# Mutating a minibinder against a Pandoraea antirepressor-domain protein

The target is an antirepressor C-terminal domain-containing protein from Pandoraea faecigallinarum, and the sequence used may be just one of its domains.

Target sequence: MRFRERAEQGEAIGPQQTHMLRAFTRLADTTGTLCIRDAANVLVVRPLELTAYLESQGWIYPHGDEWRANQERITSGLLTQREIPVRLEGRGRTQVRISQKGITKLAQAFECLAAA

The starting design is a two-helix minibinder of 76 residues: NNQLKEKLLKKFLKFQKDFLEQAQFLKKYTKKRVKKLGDKKKKKAEKEVEAFLFENYTNFEEASEDFLKEYKKAQQ

A model of the two together, with the target as the first chain:
Amino acid sequence: MRFRERAEQGEAIGPQQTHMLRAFTRLADTTGTLCIRDAANVLVVRPLELTAYLESQGWIYPHGDEWRANQERITSGLLTQREIPVRLEGRGRTQVRISQKGITKLAQAFECLAAA
Amino acid sequence: NNQLKEKLLKKFLKFQKDFLEQAQFLKKYTKKRVKKLGDKKKKKAEKEVEAFLFENYTNFEEASEDFLKEYKKAQQ
């Protein structure tokens, strides 16, 4: 997140530095993400336990019948939100996804909570 | 003149270091946690983390090569 926000598109400086900024922005944006259920598999925790933890730590909040990512966690690069096309509603649903950075932070937190 | 270029390289190197450290940490974390699971759940968790990290590394490697190519062009 921090590098993406600094790497503004093509408006800064000379043509070569503009290409560098675009390449760096793409690098920062290409980290893969997992939905909460798949992230729970990687973290080796139950999906409901992960969801409850994320809410308790202010990562997500309920909005209607779905979860939404807290903007601060999106800004810090821990979460993203993904539009999912839904043919029945005429607008997409939003899905919370967790970045590699976010999964790492959660794993670190879970190690601190575990009896070593 | 080239301050932005060198600043971006420094940020790239830090991003690369963090990315690789995250991947290494997650591999170790998962191996520790799955030792207490049955074989089916262990295989599921290991498969998921390996697929995730492999995809991330492939994308990271391609994007890193693109950045370094542009960095070399900007030195000319």
């Amino acid at each position: 997140m921090r590098f993406r926000e600094r790497a503004e598109q093509g408006e800064a400086i000379g043509p070569q530095q503009t290409h560098m900024l675009r390449a760096f922005t793409r690098l920062a944006d290409t980290t893969g993400t997992l939905c909460i259920r798949d992230a729970a598999n990687v973290l080796v925790v139950r999906p409901l336990e992960l969801t409850a933890y994320l809410e308790s730590q202010g990562w997500i909040y309920p909005h209607g019948d779905e979860w939404r990512a807290n903007q601060e966690r999106i800004t810090s690069g821990l979460l993203t939100q993904r539009e999912i096309p839904v043919r029945l509603e005429g607008r997409g649903r939003t899905q919370v996804r967790i970045s590699q950075k976010g999964i790492t932070k959660l794993a670190q937190a879970f190690e601190c909570l575990a009896a070593a | 003149n080239n301050q932005l270029k060198e600043k971006l390289l420094k940020k790239f190197l830090k991003f690369q270091k963090d990315f690789l450290e995250q991947a290494q940490f997650l591999k170790k974390y998962t191996k520790k946690r799955v030792k207490k699971l049955g074989d089916k759940k262990k295989k599921k968790a290991e498969k998921e983390v390996e697929a995730f990290l492999f995809e991330n590394y492939t994308n990271f490697e391609e994007a890193s090569e693109d950045f370094l190519k542009e960095y070399k062009k900007a030195q000319q």

The site is largely helical. One stretch of the target, from Q17 to A28, presents the nonpolar M20, L21, F24 and L27. Another region includes V42 to V44 and the helix running from Q100 to E111. Both binder helices reach both regions. Every structure and outcome here reflects a computed prediction of the interface, and none comes from an experiment.

## F25M

The binder's F25, on the first helix, lies against target T104, A107, Q108 and E111. Relative to the starting design, F25M is likely to be highly detrimental to binding. Methionine keeps only T104, which suggests that a flexible chain cannot cover this surface as the ring does. The starting design remains the running best.

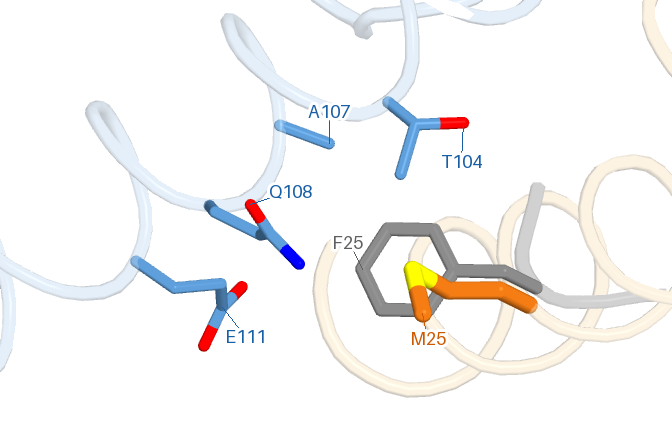
F25M beside target T104, A107, Q108 and E111, with the old side chain gray, the new one orange and target residues blue. The close-ups each come from a single predicted structure, whose polar contacts are dashed; the text goes by what most predictions agree on, which may be fewer bonds.

## A74V

Near the end of the second helix, binder A74 only grazes target Q16 and M20. With A74V, the binder is predicted to bind more strongly. Valine settles against target Q16, Q17 and M20, probably filling space that alanine leaves open, and binder L4 also gains contact with M20. This candidate becomes the running best.

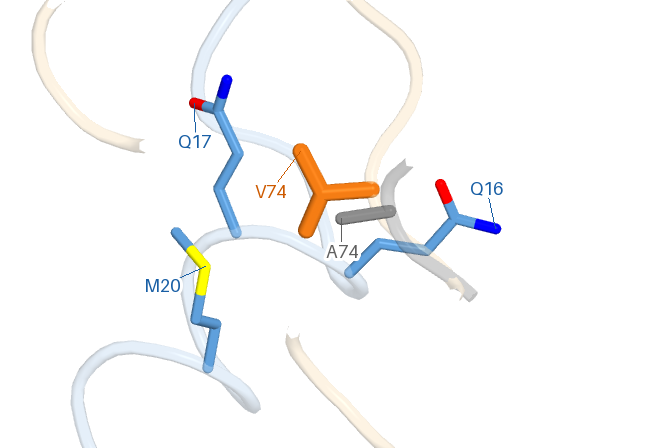
A74V with target Q16, Q17 and M20.

## Q22E

Binder Q22 rests on target Q100, K101 and T104. Predicted binding strength for Q22E seems level with the running best. Glutamate keeps these neighbors and hydrogen-bonds to Q100, but two hydrogen bonds to the target backbone disappear elsewhere. The nearby target K101 offers no evident reward for the negative charge, and the mutation is set aside.

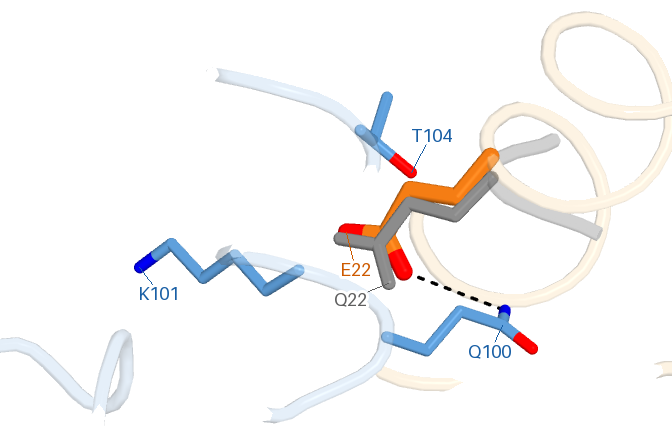
Q22E with target Q100, K101 and T104.

## L4Q/A63V

Binder L4 packs against target Q17, M20 and L21, while binder A63 sits on target L27. Upon L4Q/A63V, the complex is predicted to form much less readily. Glutamine leaves the patch for a hydrogen bond to the backbone of target A12, and valine touches target R26, L27 and T30. Lost nonpolar packing is a plausible cause, though crowding at position 63 could contribute. Neither mutation is kept.

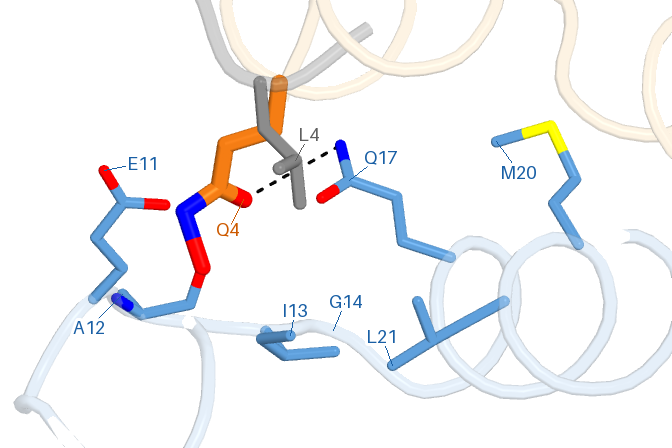
L4Q with nearby target residues, including A12, Q17, M20 and L21.

## Y29V/V74G

Binder Y29 hydrogen-bonds to the backbone of target L43 and packs on L43, A107 and E111. Binder V74 covers target Q16, Q17 and M20. The computed binding verdict for Y29V/V74G is much worsened. The pose shifts, with valine meeting target V42 and I103 and glycine scarcely reaching Q16. Two separate anchors shrink at once, so either could be responsible, and both mutations are dropped.

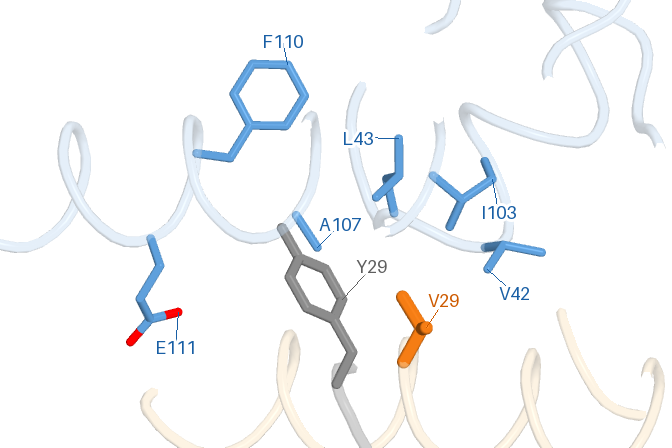
Y29V among target V42, L43, I103, A107, F110 and E111.

## L4R/F19Y

Binder L4 sits on target Q17, M20 and L21. Binder F19 touches target T31 and Q100, with a backbone hydrogen bond to the latter. L4R/F19Y is likely to be very detrimental relative to the running best. Tyrosine preserves the phenylalanine's contacts, whereas arginine merely brushes target A12, I13 and Q17. This points tentatively to a need for nonpolar packing at position 4, although the pair is not separated. The running best stands.

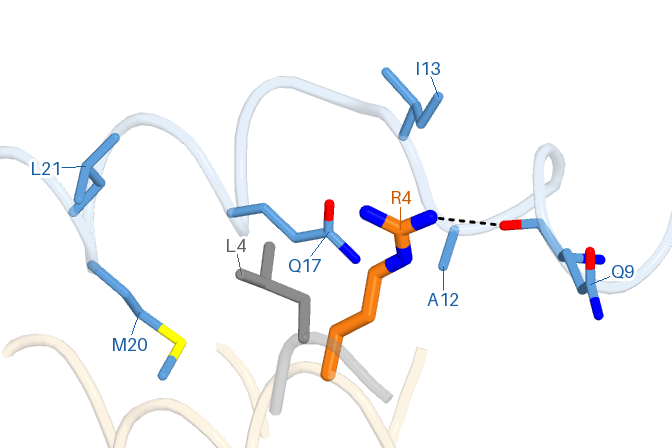
L4R with nearby target residues, including A12, I13, Q17, M20 and L21.

## F19T/L26D/N59T

Binder F19 contacts target T31 and Q100, binder L26 packs on target I103 and T104, and binder N59 hydrogen-bonds to the backbone of target T30. With these three mutations, the binder is expected to bind far less strongly. No reliable pose emerges, so the new contacts are unknown. Placing a charge against target I103 and removing an aromatic ring could each be costly. None is carried forward.

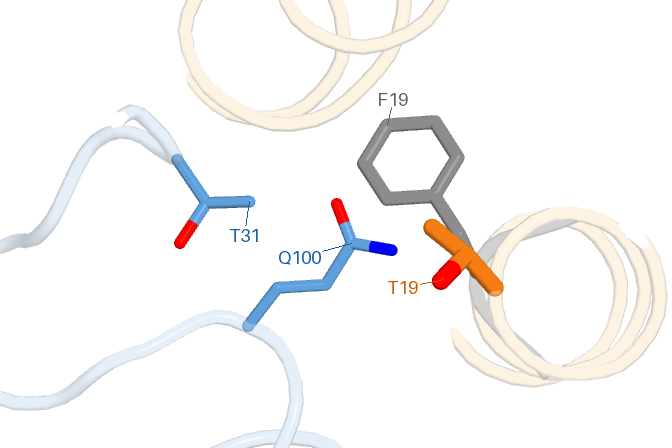
F19T, laid onto the earlier design's pose, with target T31 and Q100.

## F25L

In the running best, binder F25 spans target T104, A107 and Q108. Predicted binding strength for F25L seems lower. Like methionine, leucine reaches only T104, and binder Y29 loses its hold on target L43. Both single substitutions suggest that hydrophobicity alone cannot replace the breadth of the ring, so phenylalanine stays.

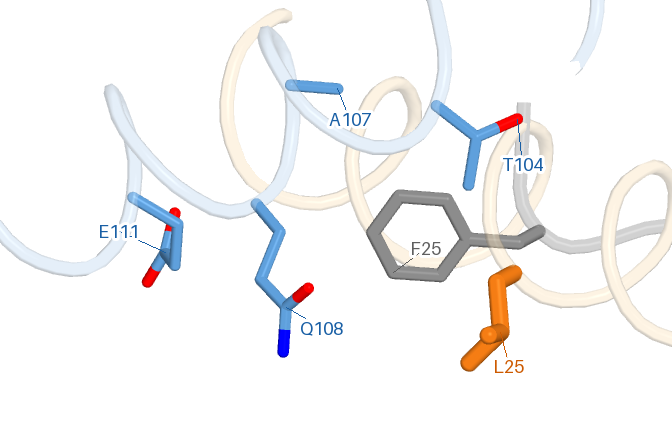
F25L with target T104, A107, Q108 and E111.

## A63D/Q75M

Binder A63 rests on target L27, and binder Q75 hardly touches target Q16. Upon A63D/Q75M, the modelled complex forms far less readily. Aspartate gains a salt bridge to target R26 and a hydrogen bond to target T31, while methionine finds no stable partner. The new polar bonds may not repay the cost of holding a charge against L27, but a role for Q75M cannot be excluded. Both are discarded.

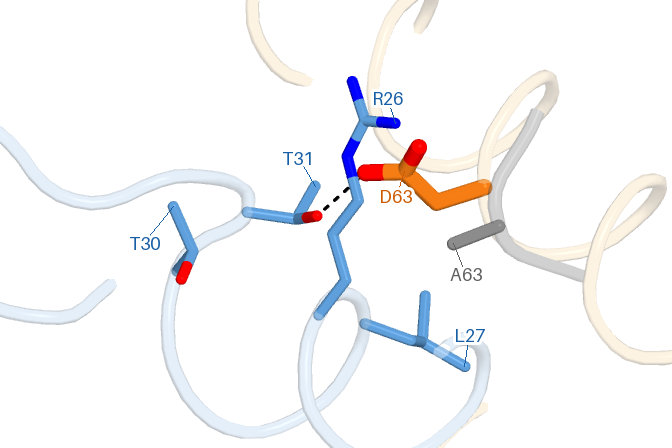
A63D with target R26, L27, T30 and T31.

## L26I/V49A

Binder L26 packs on target I103 and T104, and binder V49 on target V42. The predicted binding verdict for L26I/V49A is improved. Isoleucine keeps I103 and alanine keeps V42, while binder Y29 gains target F110 and binder F52 regains target G32. The helices may seat a little differently, but the contacts do not clearly explain the gain. The pair joins the running best.

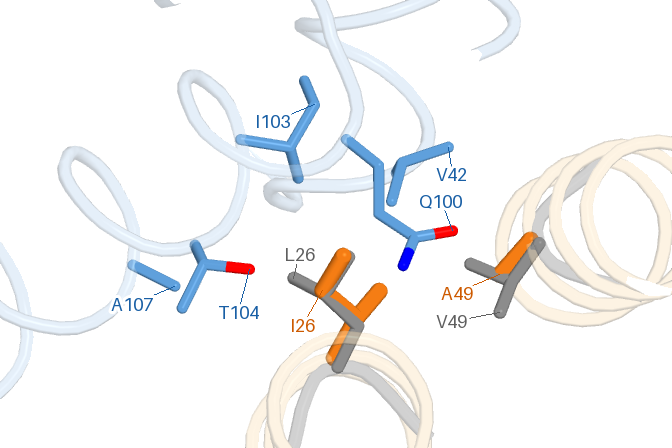
L26I/V49A with target V42, Q100, I103, T104 and A107.

## Q22F/A63Q

Binder Q22 hydrogen-bonds to target Q100 and packs on Q100, K101 and T104. Binder A63 touches target L27 and T30. Q22F/A63Q is likely to be strongly detrimental to binding. Phenylalanine moves toward target L34 and I103, and both it and binder F19 lack the former hydrogen bonds to Q100. The new glutamine bonds to target R26. Disruption around Q100 or extra bulk at position 63 could explain the loss, and neither mutation is retained.

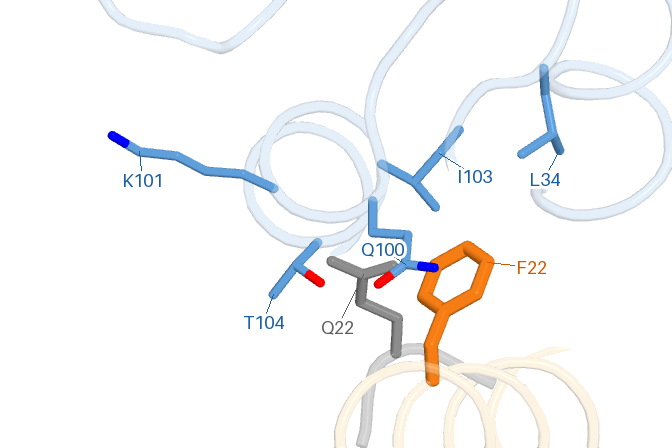
Q22F with target L34, Q100, K101, I103 and T104.

## N1S/F15L/V34A

Binder N1 grazes target Q17, binder F15 packs on target L27 and A28, and binder V34 touches target V44. With N1S/F15L/V34A, the binder is predicted to bind more strongly. Serine hydrogen-bonds to target E11, leucine adds target F24 to its contacts, and alanine largely withdraws from V44. The new bond or a closer nonpolar fit may help, but no single mutation can take the credit. All three enter the running best.

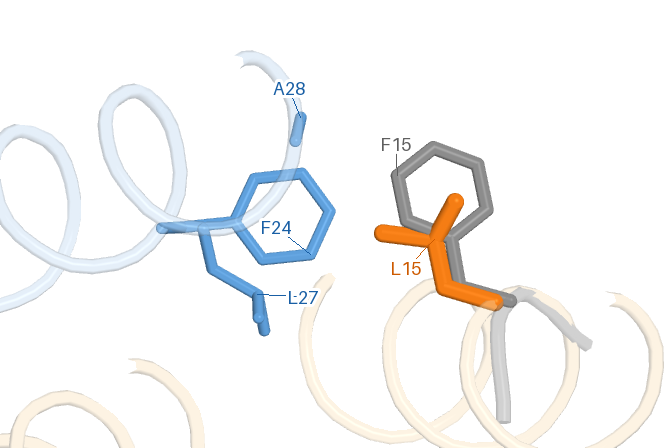
F15L with target F24, L27 and A28.

## E48V/S64A

Binder E48 lies against target D38, N41 and V42, close to the like charge of D38. Binder S64 only skims target L27. Computed binding strength for E48V/S64A seems level with the running best. Valine keeps the same neighbors without the charge, and alanine remains peripheral. The apparent repulsion may cost little, or contacts lost by binder L15 and Y29 may offset its removal. The pair is not adopted.

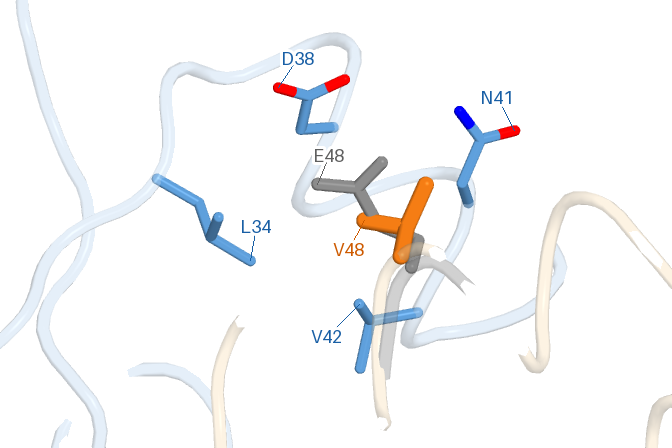
E48V with target L34, D38, N41 and V42.

## L4I/A23V

Binder L4 now packs on target F3, Q17, M20 and L21, while binder A23 is at the fringe of target Q100. Upon L4I/A23V, the complex is predicted to form about as readily. Isoleucine only brushes Q17 and M20, and valine stays marginal. Lost packing alone therefore seems insufficient to explain the earlier position 4 candidates, where polarity or the accompanying mutations may matter more. The running best is unchanged.

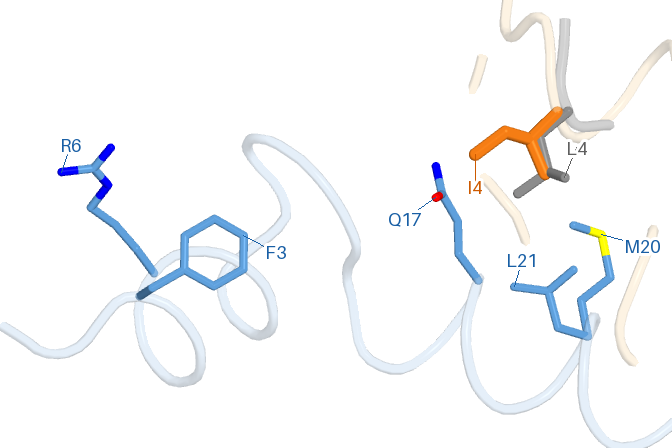
L4I with target F3, R6, Q17, M20 and L21.

## K44S/F67Y

Binder K44 barely reaches target N41, and binder F67 covers target M20, A23, F24 and L27. The predicted binding verdict for K44S/F67Y is steady. Serine forms hydrogen bonds with N41 and tyrosine keeps the ring's contacts, but binder Y29 loses its bond to target L43. Gains and losses may cancel, and neither mutation is taken up.

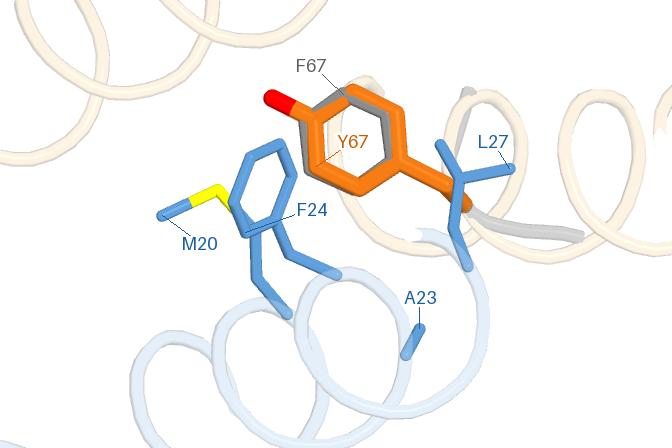
F67Y with target M20, A23, F24 and L27.

## Q22E

In the current running best, binder Q22 hydrogen-bonds to target Q100 and packs on Q100, K101 and T104. Q22E is likely to be neutral for binding here. Glutamate reproduces all these contacts, suggesting that shape and hydrogen bonding matter more than charge. Glutamine stays.

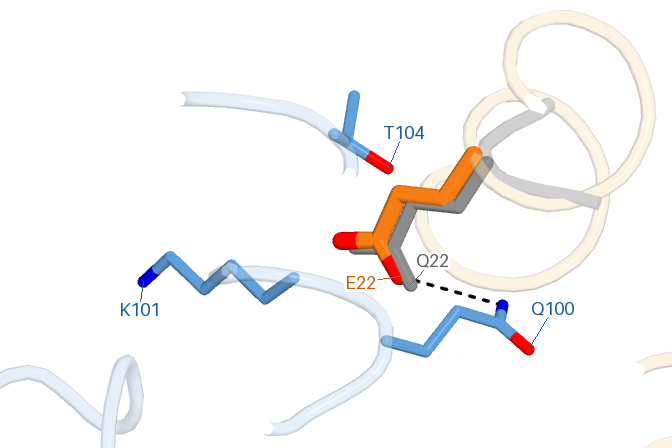
Q22E beside target Q100, K101 and T104.

## The resulting design

The overall best carries N1S/F15L/L26I/V34A/V49A/A74V. Its interface is confidently modelled, and it is predicted to bind far better than the starting design.

Final sequence: SNQLKEKLLKKFLKLQKDFLEQAQFIKKYTKKRAKKLGDKKKKKAEKEAEAFLFENYTNFEEASEDFLKEYKKVQQ

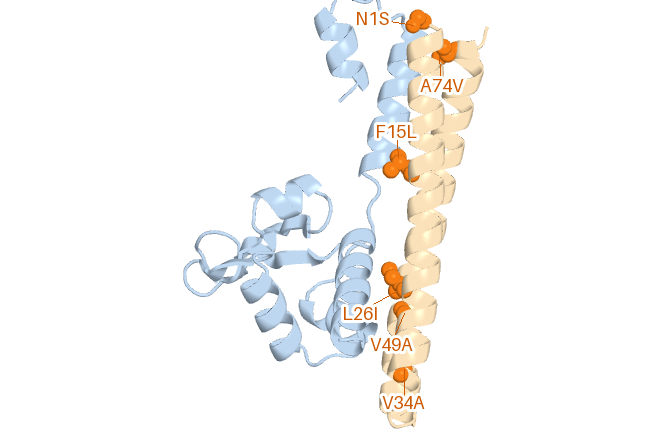
The final complex, with the target pale blue, the binder pale orange and side chains that differ from the start as orange spheres.

## What the predictions favor

On the target's M20, L21, F24 and L27 face, the predictions favor nonpolar cover from binder L4, L8, F12, L15, F60 and F67, extended by valine at position 74. Isoleucine at 4 and tyrosine at 67 appear tolerated. Alanine is the safest choice at 63, since every larger replacement belongs to a much poorer candidate, though always alongside another mutation.

Across the rest of the site, the clearest preference is for phenylalanine at binder position 25, facing target A107 and Q108. The favored design also keeps binder Y29 bonded to the backbone of target L43, F52 against target L34 and I103, and nonpolar I26 and A49 on target I103 and V42, respectively. Target Q100 is held by binder N56, the backbone of F19 and the side chain at 22, where glutamine or glutamate serves.

The predictions argue against replacing the ring at binder position 25 with methionine or leucine. With less certainty, they discourage polar residues at 4, a charge at 26, an aromatic at 22 and smaller side chains at 19, 29 or 74. An added hydrogen bond or salt bridge is not enough by itself to signal better predicted binding.